# Tuning a nanobody against ribonuclease VapC

A tryptophan on a helix is the landmark of this site on ribonuclease VapC from Clostridia. Around it lie polar helix residues, a phenylalanine on a strand, and loops from both ends of the chain.

Target: MAFLIDTCVLIDHLTGRLPSDASTWLEQVVTSGMAATSVIVYHELLFGARTEKARAAVEELLQAWSILPVDRQVARRAAEIRRDQAAQGRTLGMADCLIAATAELKGLKVVTANVEDFPSVEVVFPGGPAGGSSR

Starting nanobody: QVQLVESGGGLVQAGGSLRLSCAASGSISSTNIMGWYRQAPGKQRELVAAITSEGSTNYADSVKGRFTISRDNAKNTVYLQMNSLKPGDTAVYYCNLAAALGGIGSLYWGQGTQVTVSS

The two are predicted to dock like this:
């Protein structure tokens, strides 16, 4: 495993909003067997899918994916991350802390457009120069 | 930009061995995946083996126990040791790099190297 894919990236992939280069990169990472997501991300995708067709698309997308569980070790580490970030004045949600802890304990980089949600781990944009535009 | 240069392909008799190499040059992210894919005539390209910059590996079922992927991070070079070769291993072997250059996902392919296994 190399990458843990966050909810926002999978939503954009399912809805066709990822640029073609980012979508191709993601598909190649999955084909290599090195992509994972979290059971937390799986929950968020299914909850956000408002129709049976959308939920079926989520299941079809993820049927070949590694969906990493939250065990006692992940839950403990997520609580530490959440407490440490709160002490620094940053209020993170439980879901993001569980995702971050999963990535940290598995040595994975988080693929996300929401860099600010994952201050404790290395993050990767899915593709394209979203933050690289000149002013 | 990244360039991938493959070497080590050739003709070998069944039961023999080959070692493929792929050197990546240019700016390469610390987190990346290098791998070998193969395509036989009339077939789709398929994964053979992949390895992360941290050393985690994945193998196609058809090559487990016979092929070994390894890498030298100092040289940005991936190797495929191919033992107990069979005629069904005949294909063009492509090196692939899935990188996160500057925090952005990037994908690169080599030109391919022919492996031919005679019976």
């Amino acid at each position: 495993m190399a990458f843990l894919i966050d909810t926002c990236v999978l939503i954009d992939h399912l809805t066709g909003r990822l640029p073609s280069d980012a979508s191709t990169w993601l598909e190649q990472v999955v084909t290599s067997g090195m992509a994972a997501t979290s059971v937390i991300v799986y929950h968020e995708l299914l909850f956000g899918a408002r129709t049976e067709k959308a939920r079926a698309a989520v299941e079809e997308l993820l049927q070949a994916w590694s969906i990493l569980p939250v065990d006692r070790q992940v839950a403990r580490r997520a609580a530490e991350i959440r407490r440490d970030q709160a002490a620094q004045g940053r209020t993170l949600g439980m879901a993001d802390c569980l995702i971050a802890a999963t990535a940290e304990l598995k040595g994975l980089k988080v693929v996300t457009a929401n860099v600010e949600d994952f201050p404790s781990v290395e993050v990767v944009f899915p593709g394209g120069p979203a933050g690289g535009s000149s002013r | 930009q990244v360039q991938l240069v493959e070497s080590g392909g050739g003709l070998v008799q069944a039961g023999g061995s080959l070692r493929l190499s792929c050197a990546a040059s240019g700016s390469i992210s610390s987190t990346n995946i290098m791998g070998w894919y193969r395509q036989a005539p009339g077939k789709q390209r398929e994964l053979v083996a992949a390895i992360t910059s941290e050393g985690s590996t994945n193998y196609a079922d058809s090559v487990k126990g016979r092929f070994t992927i390894s890498r030298d991070n100092a040289k940005n070079t991936v190797y495929l040791q191919m033992n107990s070769l069979k005629p069904g291993d005949t294909a063009v072997y492509y090196c692939n790099l899935a990188a996160a250059l500057g925090g952005i996902g990037s994908l690169y392919w080599g030109q391919g190297t022919q492996v031919t296994v005679s019976s």

All structures and outcomes here were predicted by a model, and none was verified by experiment. Each mutant was made from the best design so far, the incumbent. Residues are numbered sequentially along each chain, not by an antibody scheme.

Mutant 1. The predicted outcome of leucine in place of Ala100 and arginine in place of Ile104, both in CDR3, was a gain in binding. Alanine had touched target Phe3 and Val124, whereas leucine reached target Trp25, Val124 and Pro126, plausibly burying more hydrophobic surface. Position 104 left target Gly127 to graze target Asp21. The pose shifted, giving up hydrogen bonds to target Trp25 and Phe125 but pairing binder Glu54 with target Lys109. Neither mutation could be credited alone, and both were kept.

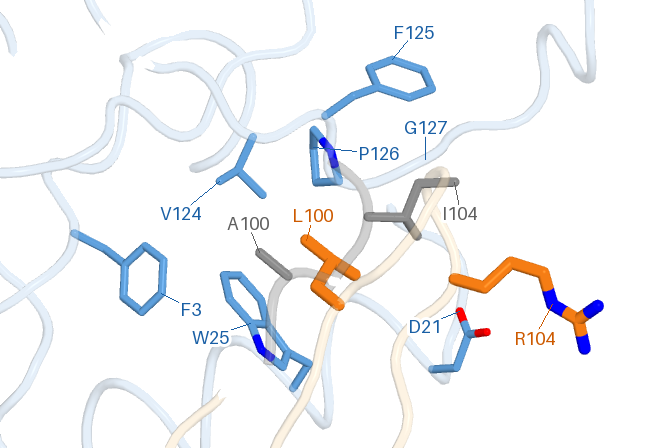
Leucine in place of Ala100 and arginine in place of Ile104, with old side chains gray, new ones orange, and target residues including Asp21, Trp25 and Val124 blue. These views use one predicted model apiece and draw its polar contacts as dashes; the text follows the consensus of the predictions, so the two can differ.

Mutant 2. Leucine in place of Ile51 in CDR2, with tryptophan in place of Leu100, was modelled as destabilizing for binding. Position 51 still only brushed target Met34. The new tryptophan met target Trp25 and Val124 but missed Pro126, suggesting that a broad ring fitted less well than leucine. A new salt bridge between binder Arg104 and target Asp21 did not compensate.

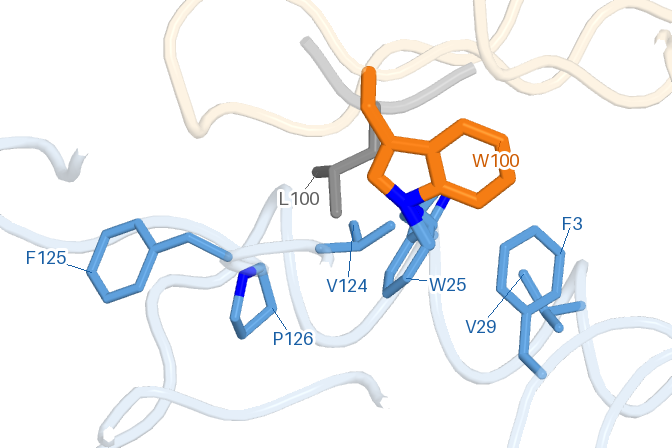
Tryptophan in place of Leu100, beside target Trp25, Val124 and Pro126.

Mutant 3. With aspartate in place of Glu54 in CDR2 and valine in place of Leu107 in CDR3, the nanobody was predicted to bind more tightly. The shorter acid retained the salt bridge to target Lys109, while valine lay against target Thr24 as well as Gln28. Binder Arg104 also paired with target Asp21. Compact side chains may have let the surfaces settle together, and this became the incumbent.

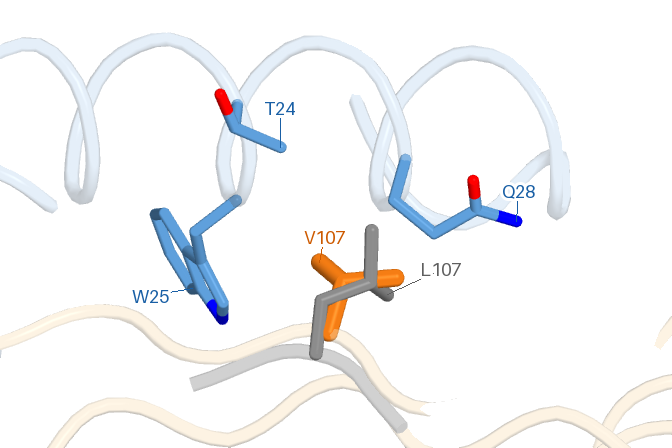
Valine in place of Leu107, beside target Thr24, Trp25 and Gln28.

Mutant 4. Next came isoleucine in place of Thr57 in CDR2 and glutamate in place of Asn96 in CDR3, which hurt computed binding. Position 57 remained at the fringe of target Met34. Glutamate still touched target Gln28 but lacked the hydrogen bond that asparagine had made to it, a likely cost of exchanging a short amide for a longer, charged side chain.

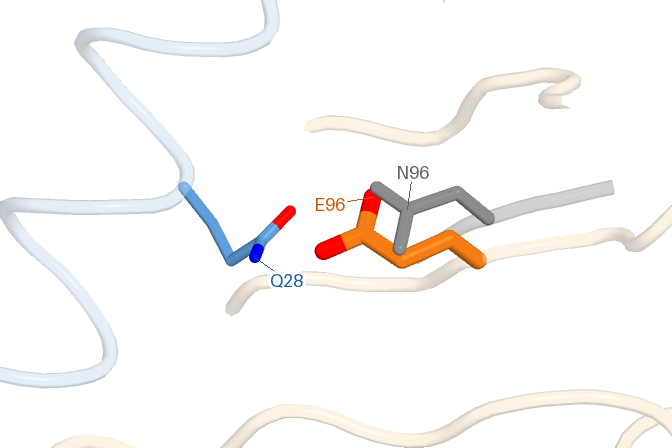
Glutamate in place of Asn96, beside target Gln28.

Mutant 5. Threonine in place of Ile33 in CDR1 and proline in place of Ala98 in CDR3 left predicted binding far below the incumbent's. No reliable pose emerged, so the new contacts were unknown. Isoleucine had rested on target Phe3, Val29 and Met34, and alanine on target Gln28. A smaller, more polar residue may have uncovered that hydrophobic patch, or proline may have distorted the loop.

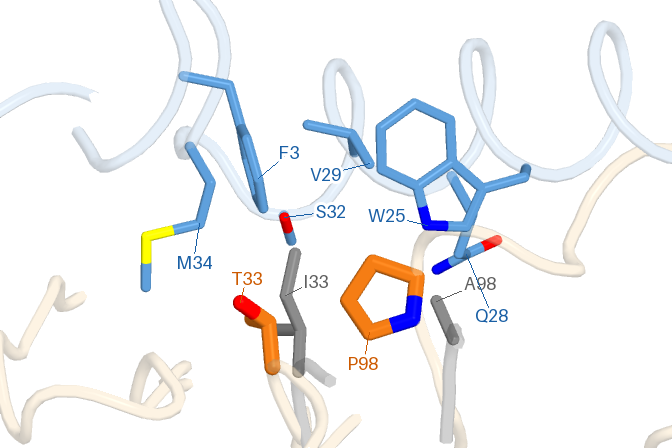
Threonine in place of Ile33 and proline in place of Ala98, overlaid on the incumbent's pose near target Phe3, Gln28, Val29 and Met34.

Mutant 6. Histidine in place of Ile33 and arginine in place of Gly105 in CDR3 gave a large loss of predicted affinity. Again, the nanobody could not be placed with confidence. Histidine brought polarity to a position that had faced hydrophobic side chains, while arginine added bulk where glycine had skimmed target Asp21, Ala22 and Trp25. Either could have been responsible.

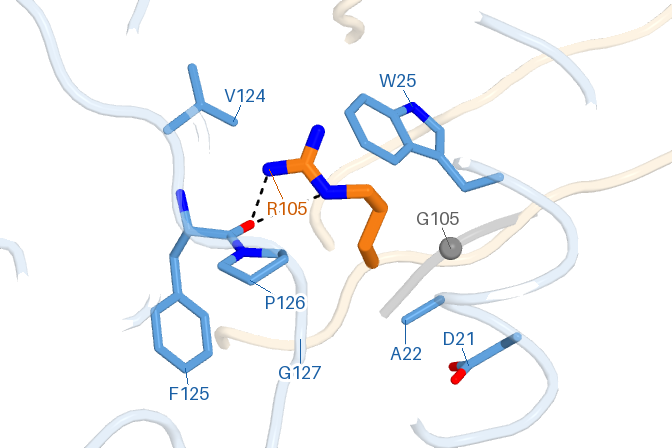
Arginine in place of Gly105, with target Asp21, Ala22 and Trp25.

Mutant 7. The computed result of aspartate in place of Asn58 in CDR2 and valine in place of Leu100 was a loss of binding. Aspartate, whose charged side chain cannot donate a hydrogen bond, lost asparagine's link to the backbone of target Ser32. Valine touched target Phe3 and Val124, as the original alanine had, leaving Trp25 and Pro126. The pose shifted and recovered two of the starting hydrogen bonds, apparently too little to compensate.

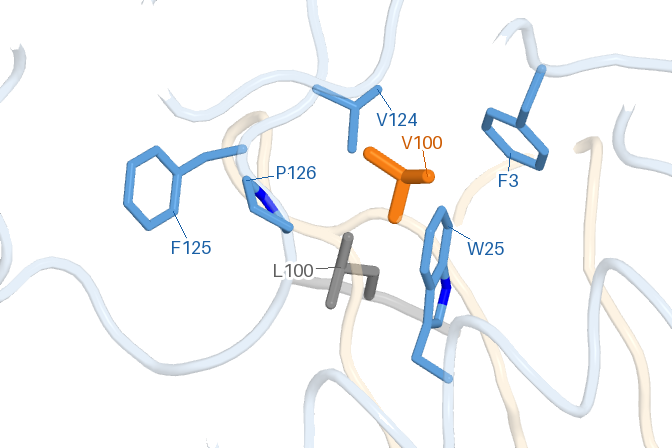
Valine in place of Leu100, beside target Phe3, Trp25 and Val124.

Mutant 8. For valine in place of Ser56 in CDR2 and methionine in place of Ala99 in CDR3, the predicted verdict was a more stable complex. Both before and after, position 56 only grazed target Met1 and Met34, and position 99 hardly met target Trp25. The contacts did not explain the gain, but both mutations joined the incumbent.

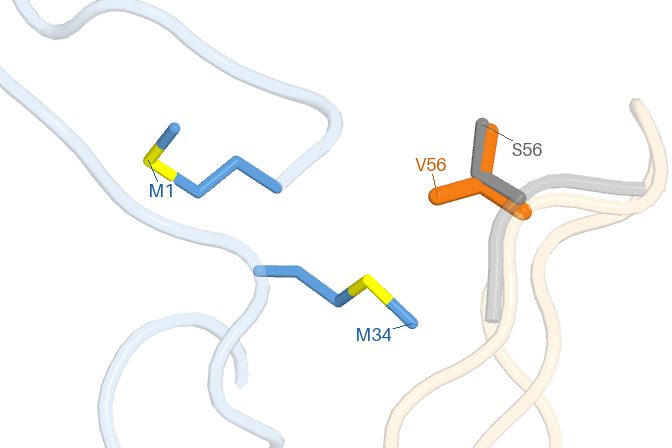
Valine in place of Ser56, beside target Met1 and Met34.

Mutant 9. With valine in place of Thr57 and glutamine in place of Arg104, the nanobody was expected to bind about as tightly as before. Position 57 stayed marginal to target Met34. Neutral glutamine gave up the salt bridge to target Asp21, suggesting that this charge pair contributed little. The incumbent stayed.

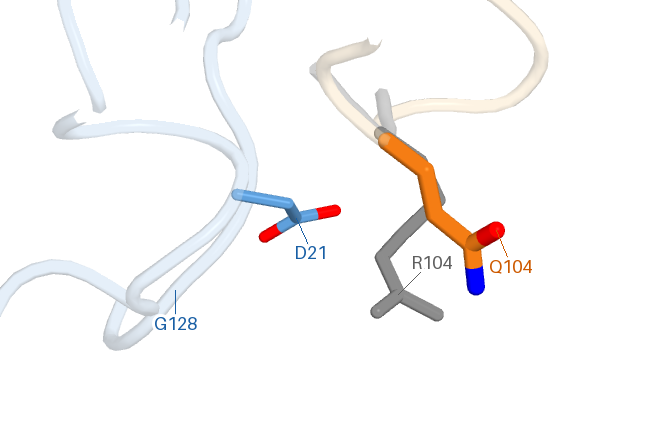
Glutamine in place of Arg104, beside target Asp21 and Gly128.

Mutant 10. Threonine in place of Asn96 was tried with phenylalanine in place of Gly103, both in CDR3, and they hurt modelled binding. Threonine lost the hydrogen bond to target Gln28 and scarcely reached it. Phenylalanine leaned on target Gly128, where glycine had made a backbone hydrogen bond to target Gly127. These losses seemed to outweigh new hydrogen bonds from binder Tyr37 to target Thr31 and Ser32.

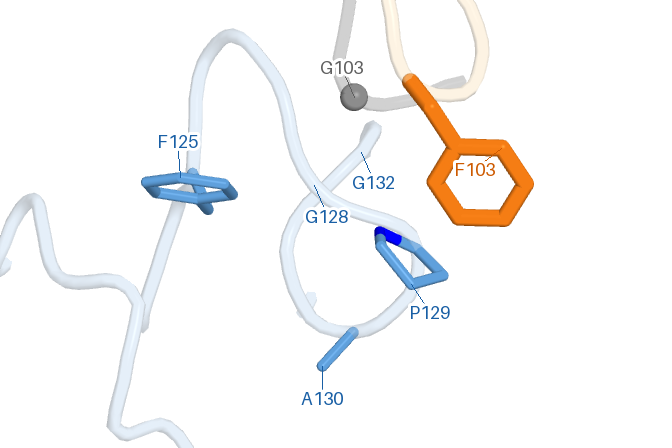
Phenylalanine in place of Gly103, beside target Phe125, Gly128 and Pro129.

Mutant 11. After valine in place of Ile51 and tyrosine in place of Arg104, predicted binding held steady, and the incumbent remained. Valine brushed target Met34, much as isoleucine had. Tyrosine made only glancing contact with target Asp21 and Gly128, so the salt bridge again appeared dispensable.

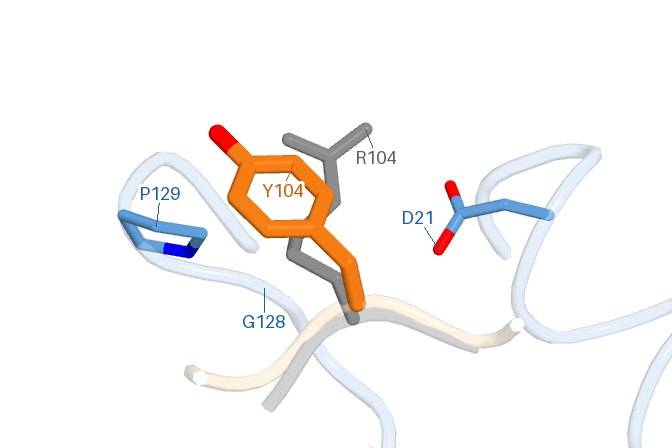
Tyrosine in place of Arg104, beside target Asp21, Gly128 and Pro129.

Mutant 12. Tyrosine in place of Asn58 and proline in place of Gly105 produced a steep drop in predicted affinity. Tyrosine lost the bond to the backbone of target Ser32 and merely grazed target Thr31. Proline pressed against target Ala22, Trp25 and Pro126, but it has no backbone NH, and glycine's hydrogen bond to target Asp21 disappeared. The added packing probably could not replace the lost polar contacts.

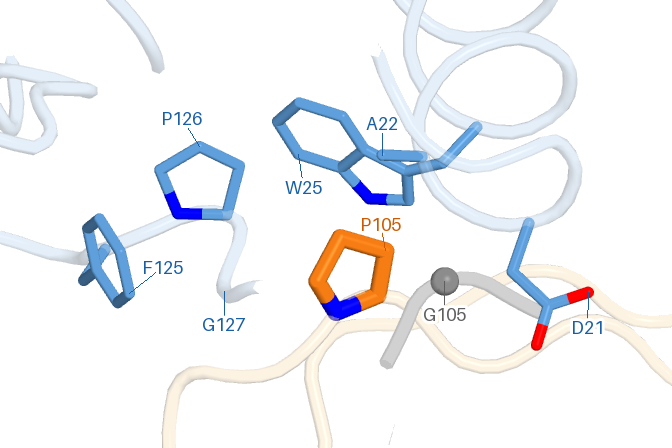
Proline in place of Gly105, beside target Asp21, Ala22, Trp25 and Pro126.

Mutant 13. The modelled effect of isoleucine in place of Val56 and lysine in place of Val107 was weaker binding. Isoleucine reached target Ala2, and lysine kept valine's partners, target Thr24 and Gln28. However, binder Tyr37 and Asn96 lost packing against the target helix, perhaps because the long, charged lysine disturbed the fit there.

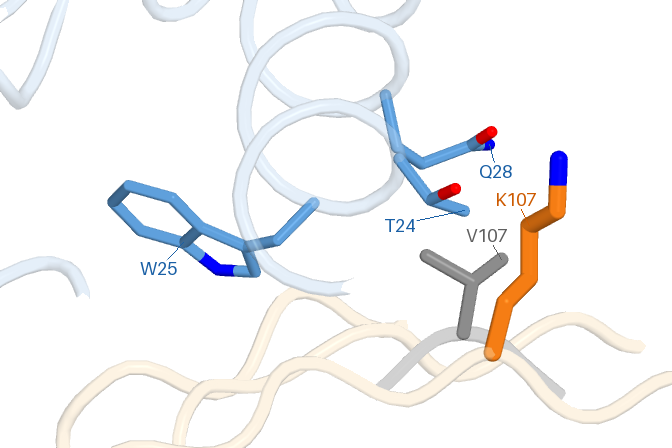
Lysine in place of Val107, beside target Thr24, Trp25 and Gln28.

Mutant 14. Serine in place of both Thr52 and Val56 in CDR2 was predicted to be neutral for binding. Position 52 drew back from target Met34, while the restored Ser56 formed a hydrogen bond to the backbone of target Met1. The two effects may have cancelled, and neither mutation was kept.

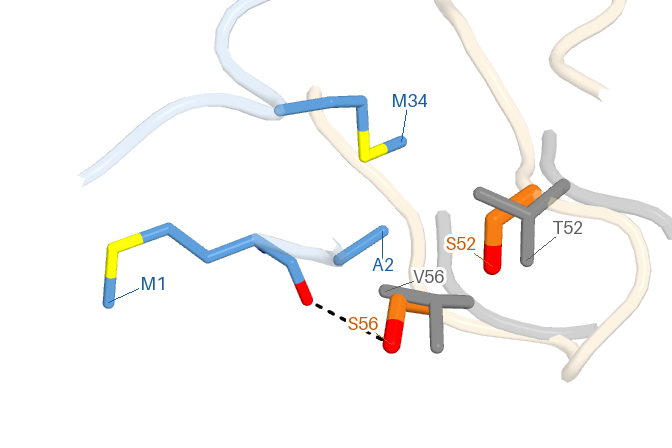
Serine in place of Val56 and Thr52, beside target Met1, Ala2 and Met34.

Mutant 15. With phenylalanine in place of Ile33 and glutamine in place of Val107, the nanobody was predicted to bind far less tightly. The ring kept target Phe3 and Val29 and spread onto Trp25, Gln28 and Ser32, but left Met34. Glutamine retained target Gln28 and lost Thr24. The ring's wider reach may have meant crowding, though its effect was not isolated.

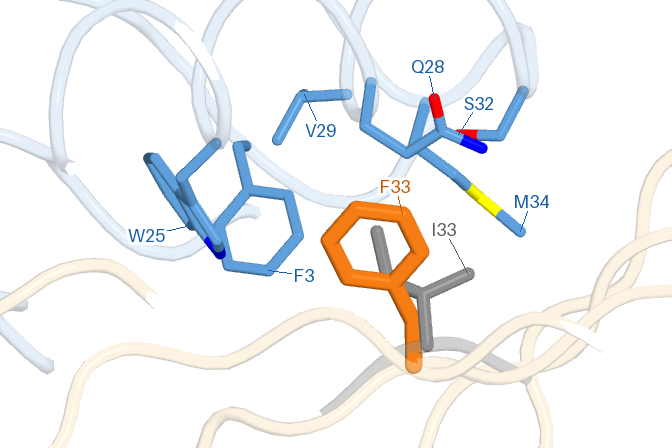
Phenylalanine in place of Ile33, beside target Phe3, Trp25, Val29 and Met34.

Mutant 16. Valine in place of Ile51 returned alongside histidine in place of Arg104, which neither helped nor hurt computed binding. Position 51 still barely met target Met34. Histidine replaced the salt bridge to target Asp21 with a hydrogen bond, another sign of a tolerant position. The incumbent stood.

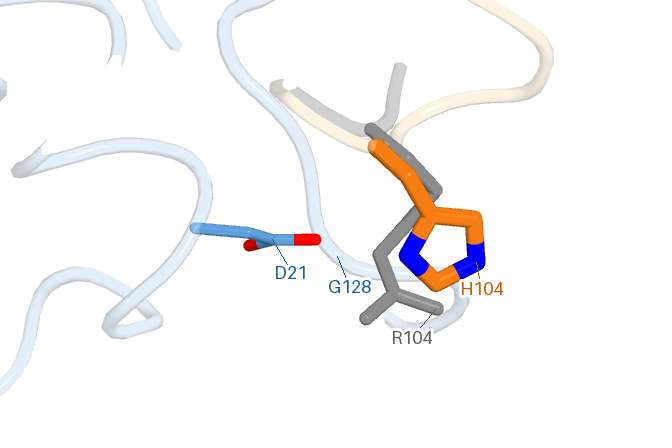
Histidine in place of Arg104, beside target Asp21 and Gly128.

Mutant 17. Isoleucine in place of Thr31 in CDR1 and alanine in place of Met99 left predicted binding roughly level with the incumbent, which was retained. Isoleucine sat on target Phe3 as threonine had, and alanine skimmed target Trp25 as methionine had. Each mutation from mutant 8 had now been reversed without clear cost, but always alongside another, so that gain remained unassigned.

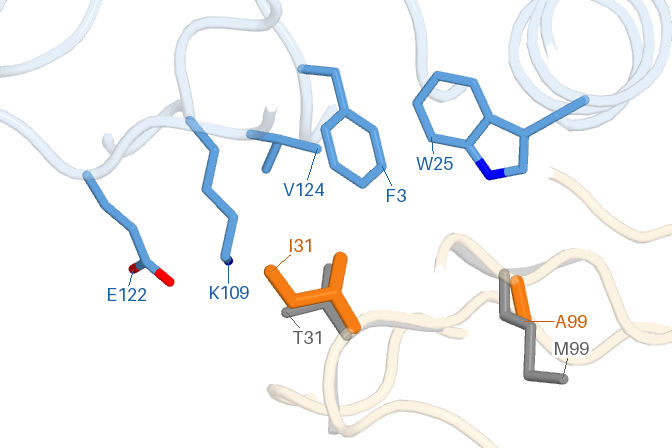
Isoleucine in place of binder Thr31 and alanine in place of Met99, near target Phe3, Trp25 and Lys109.

Mutant 18. Glutamate in place of Asn58 and serine in place of Arg104 gave near parity in predicted affinity, and were not adopted. Glutamate traded the hydrogen bond to the backbone of target Ser32 for one to that of Met1, and lay against target Gly33 and Met34, which may have compensated. Serine had no lasting contact with the target.

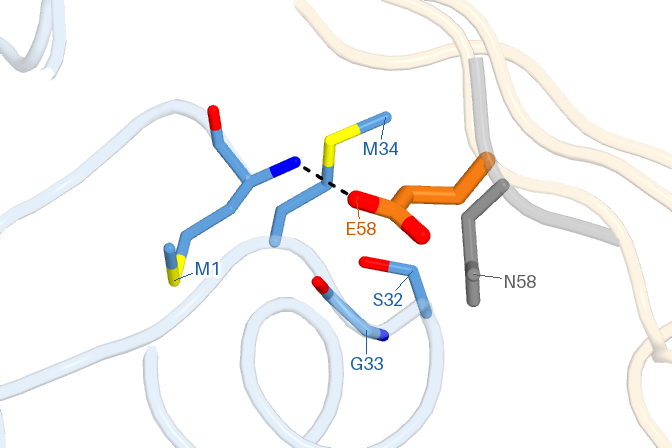
Glutamate in place of Asn58, beside target Met1, Ser32, Gly33 and Met34.

The best design overall was mutant 8, with a confidently modelled interface and far better predicted binding than the start. It carried six new residues: Asp54, Val56, Met99, Leu100, Arg104 and Val107.

Final nanobody: QVQLVESGGGLVQAGGSLRLSCAASGSISSTNIMGWYRQAPGKQRELVAAITSDGVTNYADSVKGRFTISRDNAKNTVYLQMNSLKPGDTAVYYCNLAMLLGGRGSVYWGQGTQVTVSS

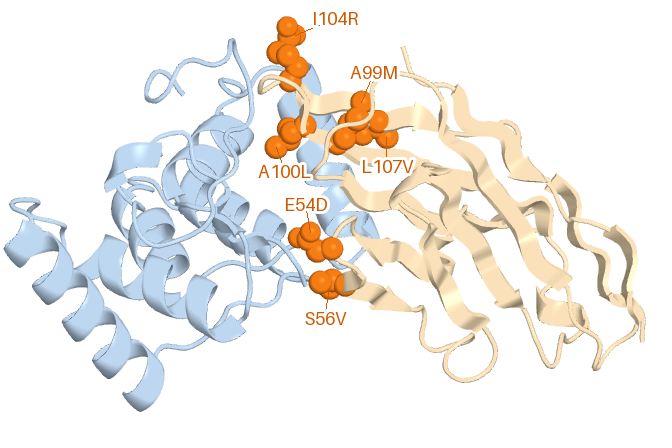
The whole final complex, with the target pale blue, the binder pale orange, and side chains that differ from the start as orange spheres.

For this target, the predictions favored moderately sized aliphatic side chains at three binder positions: Ile33 on target Phe3, Val29 and Met34; Leu100 on target Trp25, Val124 and Pro126; and Val107 on target Thr24 and Gln28. Around these, they favored binder Asn96 hydrogen bonding to target Gln28, a side chain at 58 able to bond to the target backbone, and glycines at 103 and 105. An acid at binder position 54 paired with target Lys109, while framework Tyr37 and Leu47, never mutated, met the target helix. Binder position 104 accepted varied polar side chains.

The predictions disfavored mutants with polar or aromatic residues at binder position 33, tryptophan or valine at 100, long polar side chains at 107, or proline at 98 or 105. Because mutations came in pairs, each preference remained an inference. Overall, the model favored well-fitted hydrophobic side chains supported by hydrogen bonds, and extra bulk often fared poorly even when it touched more of the target.